User: A phenylalanine in a loop sits beside the helical face of this site, on a DUF1798 family protein from Aliicoccus persicus. How does a nanobody engage it?

Target: MMSRKYNYTHYFKLLDEVNQRYARMRDGYQYDFKREIEPFLQSSVKIIDDILQVRTDERFTEPSKEKLISTFNEVIMSCHAERMSLKLFTEQTKYINVWLKHIESNRL

Starting nanobody: QVQLVESGGGLVQAGGSLRLSCAASGFTISDAYMAWYRQAPGKEREWVAAILGDDSDAKYADSVKGRFTISRDNAKNTVYLQMNSLKPEDTAVYYCYVYYIRLYWGQGTQVTVSA

Model: All structures here are computed, and every verdict on binding is a prediction drawn from a modelled interface, not a measurement. Numbering runs sequentially along each chain, without an antibody scheme.

That phenylalanine is the target's F33, met by the nanobody's Y33 in CDR1 and framework residues Y37 and W47. CDR2 lies against target A81 and E82. CDR3 covers the helices, where its R102 forms a salt bridge with target D49.

User: What does the nanobody variant D57E+Y99F+L103S do?

Model: It is predicted to impair binding. Originally, D57 in CDR2 hydrogen-bonds to the backbone of target E82. In CDR3, Y99 lies against target L41, V45, N73, I76 and M77, and L103 against Q42 and V45. Serine may give up useful hydrophobic contact, but the variant has no reliable pose, and no substitution can be singled out.

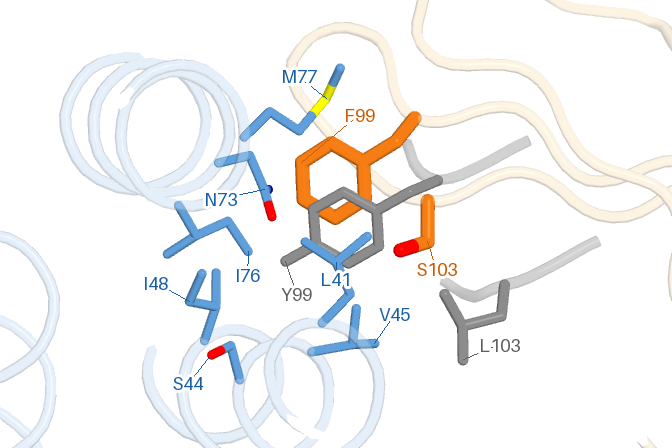
Y99F and L103S near target L41, V45 and I76, with old side chains gray, new ones orange and target residues blue. The close-ups each come from a single predicted structure, whose polar contacts are dashed; the text goes by what most predictions agree on, which may be fewer bonds.

User: And D57I+L103M?

Model: This comes out behind the starting design in the prediction. Isoleucine cannot make aspartate's side-chain hydrogen bond, and methionine is more flexible than leucine. Either could matter, but the placement is too uncertain to tell.

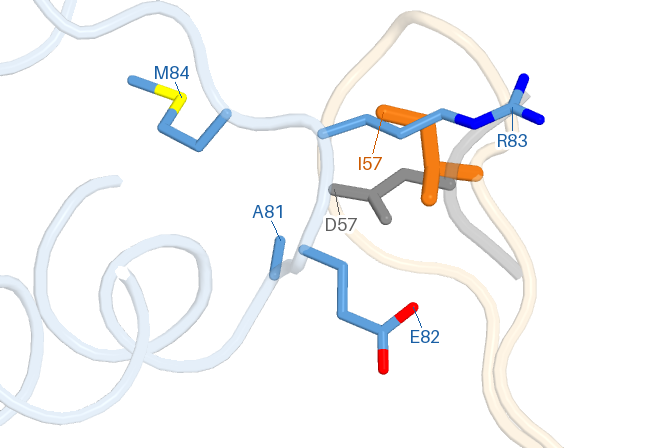
D57I, laid onto the earlier pose, near target A81, E82 and R83.

User: What about Y97G+Y99T in CDR3?

Model: The pair is expected to reduce affinity. Y97 only grazes target E38, whereas Y99 covers a broad patch and hydrogen-bonds to target N73. Removing both rings leaves no dependable pose, and the starting design remains the incumbent, the best so far.

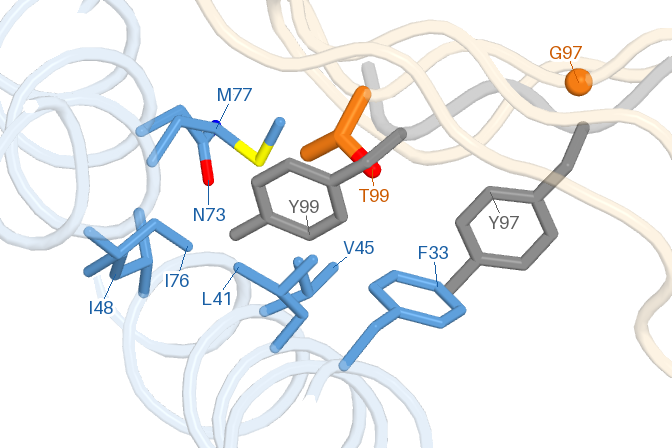
Y97G and Y99T near target F33, L41, V45 and M77.

User: How does L52F+D57G fare in CDR2?

Model: The modelled interface improves, making this the incumbent. L52 touches only target A81, while F52 also reaches M77 and S78. G57 gives up the hydrogen bond to target E82. Elsewhere, the nanobody's W47 gains target K34 and I101 gains N73, while its Y37 leaves F33. The wider ring may help, though the substitutions are not tested separately.

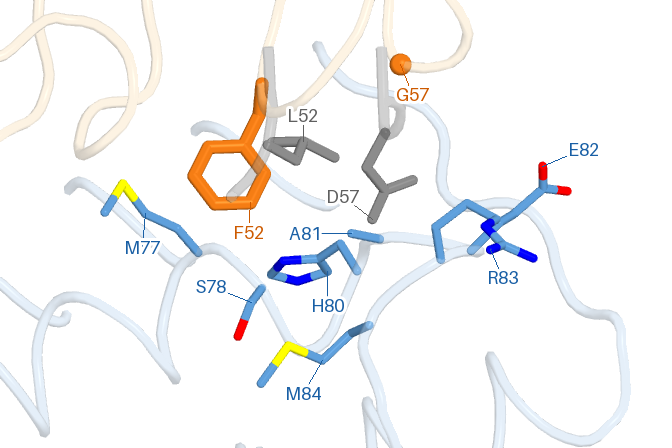
L52F and D57G near target M77, S78, A81 and E82.

User: What happens with Y33I in CDR1?

Model: It is predicted to improve binding greatly and is carried forward. The tyrosine contacts target F33, I37, L41 and M77, and isoleucine keeps all but I37. The nanobody's F52 also shifts from target M77 to H80. A compact, nonpolar side chain probably fits this hydrophobic cluster better than a bulky ring bearing a hydroxyl.

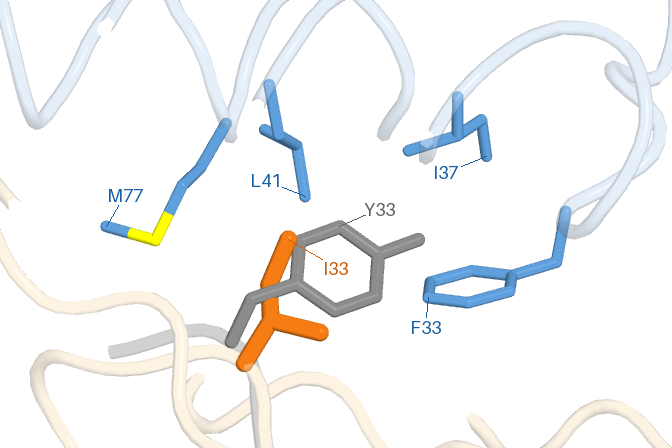
Y33I among target F33, I37, L41 and M77.

User: And K59G+I101T?

Model: The modelled interface deteriorates. K59 in CDR2 hydrogen-bonds to the backbone of target Y31 and rests against I37, and glycine does neither. In CDR3, T101 still touches target N73 but loses isoleucine's contact with I69 and the backbone hydrogen bond to N73. New contacts elsewhere, including nanobody S30 with target R83, apparently fail to compensate.

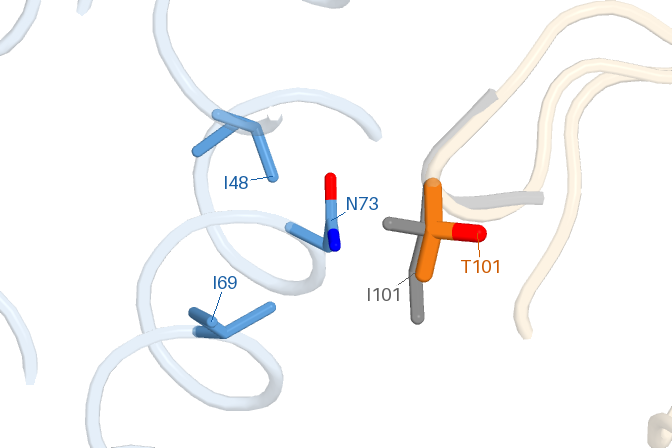
I101T near target I48, I69 and N73.

User: What does A50L do in CDR2?

Model: It is predicted to be very damaging. Both alanine and leucine touch target F33, but with leucine present, the nanobody's I33 loses its own contact with that ring. The larger side chain probably crowds a space that is already filled.

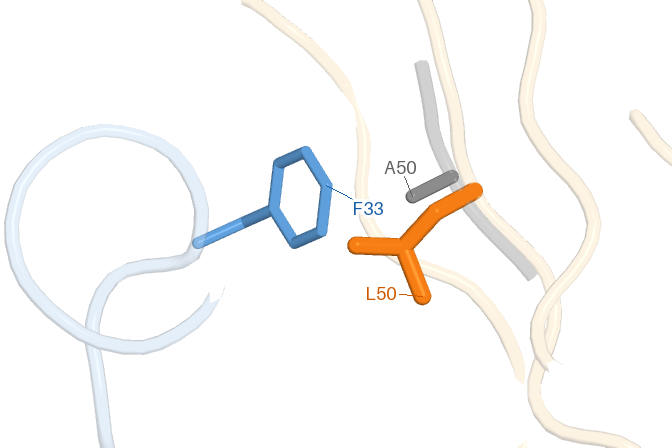
A50L beside target F33.

User: How about F52Q?

Model: It is predicted to be tolerated, with essentially no change, so the incumbent stays. F52 lies against target I37 and H80. Glutamine instead contacts M77 and hydrogen-bonds to its backbone, suggesting that a polar contact can stand in for the ring here.

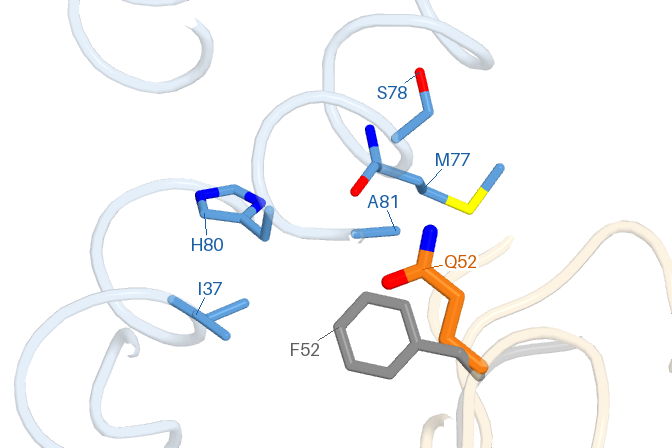
F52Q near target I37, M77 and H80.

User: And Y97P?

Model: It comes out far behind in the prediction. Y97 only brushes target F33, E38 and L41, so direct contacts explain little, and the variant cannot be placed reliably. Proline lacks a backbone NH and may distort the strand leading into CDR3.

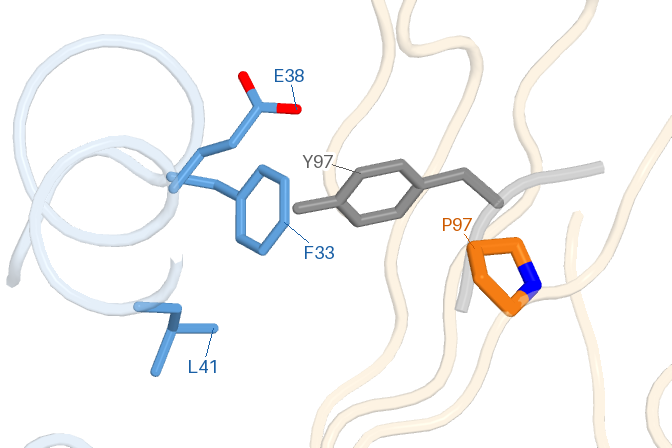
Y97P near target F33, E38 and L41.

User: What about Y99Q?

Model: Glutamine is expected to reduce affinity sharply, and no trustworthy pose emerges. It could in principle hydrogen-bond to target N73 as tyrosine does, but it probably cannot replace a flat ring against L41, V45, I76 and M77.

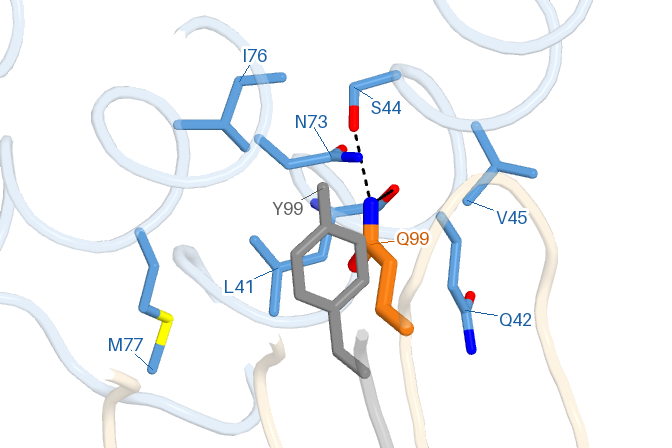
Y99Q near target L41, V45, N73 and I76.

User: How does I29V+D55G+A58T compare?

Model: The modelled interface is about as good as before, and the incumbent stays. Position 29 in CDR1 and position 58 in CDR2 make no lasting target contact before or after. Position 55 only skims target R83, whether aspartate or glycine.

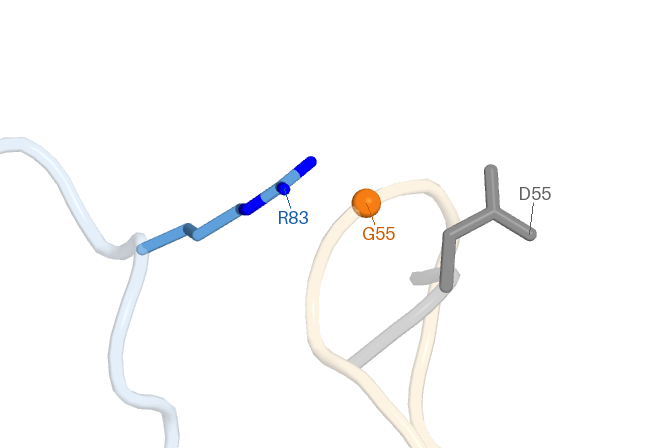
D55G beside target R83.

User: And Y99T by itself?

Model: It is predicted to impair binding severely, leaving no clear pose. With Y97 intact, this isolates position 99. Threonine keeps a hydroxyl but is probably too short to span the target patch from L41 and V45 to I76.

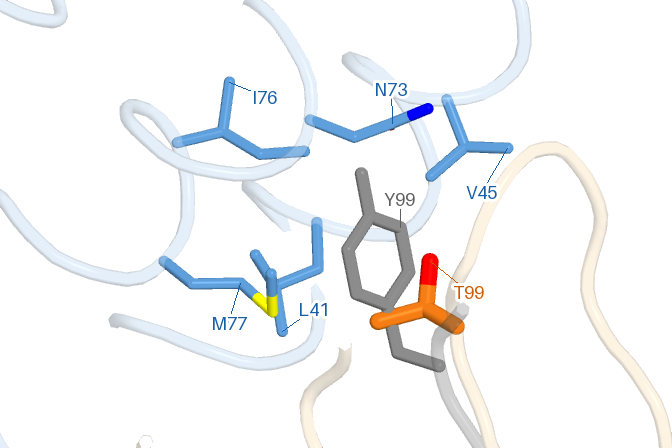
Y99T near target L41, V45, I76 and M77.

User: What does Y100L do in CDR3?

Model: The modelled interface deteriorates greatly. Y100 makes only glancing contact with target N73, yet the leucine variant has no reliable pose. The contacts do not explain this, though the tyrosine may support the loop's shape.

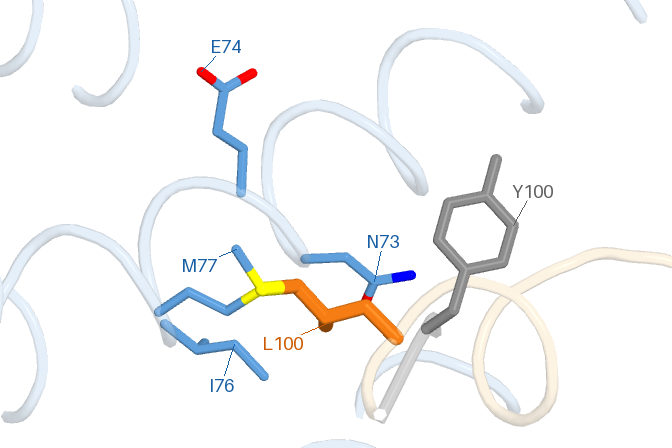
Y100L near target N73, E74 and M77.

User: What about G57E+Y99F+Y100N?

Model: This comes out behind in the prediction. E57 hydrogen-bonds to the backbone of target E82 but brings two negative charges close together. F99 keeps the hydrophobic contacts and loses target N73, to which N100 now hydrogen-bonds. The nanobody's Y37 and F52 both gain target F33, so added contacts alone are no guide to the outcome.

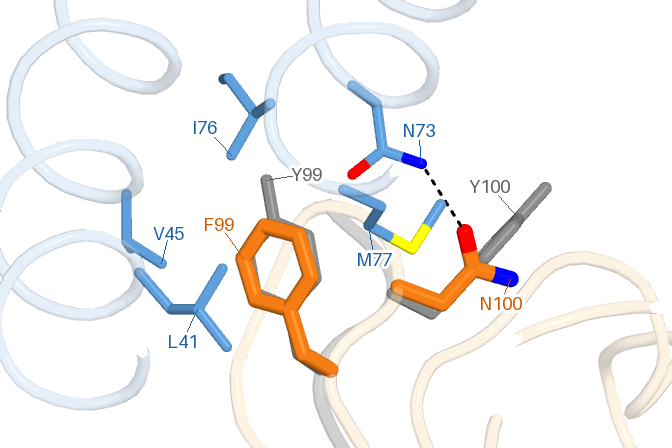
Y99F and Y100N near target L41, V45, N73 and I76.

User: And F52L+G57E+Y99F?

Model: This is expected to enhance affinity and becomes the incumbent. L52 only brushes target I37, M77 and H80, and E57 sits near the like charge of E82. F99 holds target L41, V45 and I76 but lets go of M77 and N73, while the backbone of nanobody D31 gains a hydrogen bond to N73. No single substitution earns the credit, but the hydroxyl at 99 appears dispensable. The previous variant shares G57E+Y99F, so the difference lies in keeping Y100, restoring L52, or both.

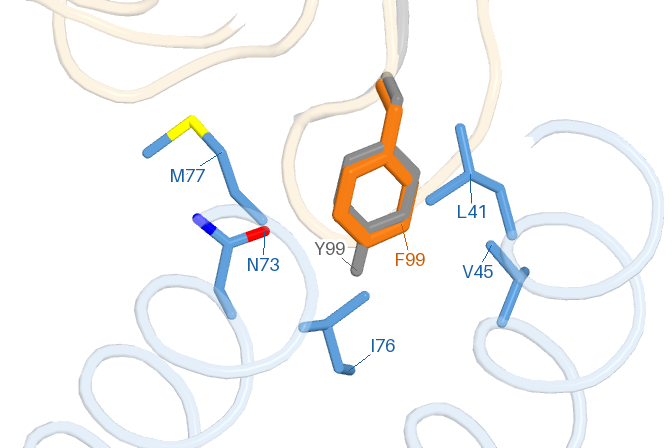
Y99F near target L41, V45, N73 and I76.

User: How does D31S+Y100N fare?

Model: It is predicted to impair binding. In CDR1, S31 loses the backbone hydrogen bond to target N73 and just reaches M77. N100 hydrogen-bonds to N73, the nanobody's L52 settles against target F33 and I37, and F99 regains M77. These gains apparently do not make up for what the pair removes.

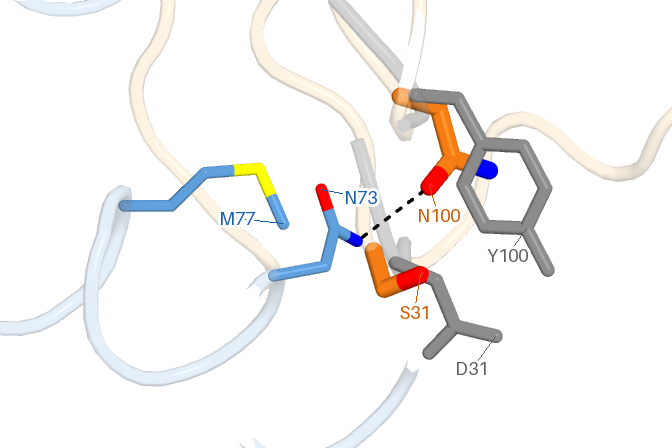
D31S and Y100N near target N73 and M77.

User: And I29V+D31S?

Model: It comes out level in the prediction, so the incumbent stays. V29, like isoleucine, has no stable target contact. S31 again loses the hydrogen bond, only grazing target N73 and M77. That suggests the bond matters little and points to Y100N as the previous variant's liability.

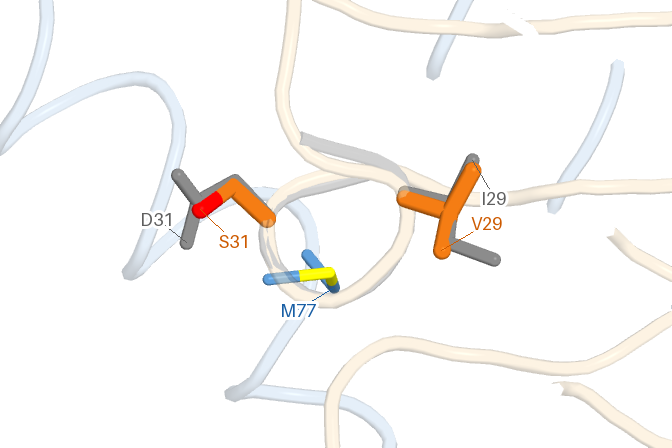
D31S and I29V, shown with target M77.

User: Which design is best overall?

Model: The incumbent carrying Y33I+D57E+Y99F relative to the start, with position 52 back to leucine. It comes out far ahead of the starting design in the prediction, with a confidently modelled interface.

Final nanobody: QVQLVESGGGLVQAGGSLRLSCAASGFTISDAIMAWYRQAPGKEREWVAAILGDDSEAKYADSVKGRFTISRDNAKNTVYLQMNSLKPEDTAVYYCYVFYIRLYWGQGTQVTVSA

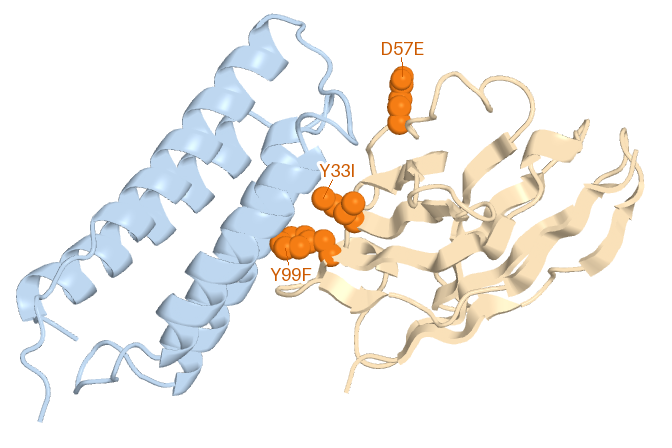
The final complex, with the target pale blue, the nanobody pale orange and side chains that differ from the start as orange spheres.

User: What does this target want from a binder?

Model: The predictions favor a close hydrophobic fit around target F33, L41 and M77. On the nanobody, that means a compact isoleucine at 33, the clearest single gain, with a small alanine at 50 and W47 alongside. Position 99 needs an aromatic ring against target L41, V45 and I76, and phenylalanine suffices.

The best model also retains K59 against target Y31 and I37, I101 against I69 and N73, R102 paired with D49, and L103 against Q42 and V45, although none is tested alone. Nanobody positions 29, 31, 52, 55 and 58 appear more permissive.

The predictions argue against leucine's bulk at 50, threonine or glutamine at 99, proline at 97, and replacing Y100, even though those last two positions hardly contact the target.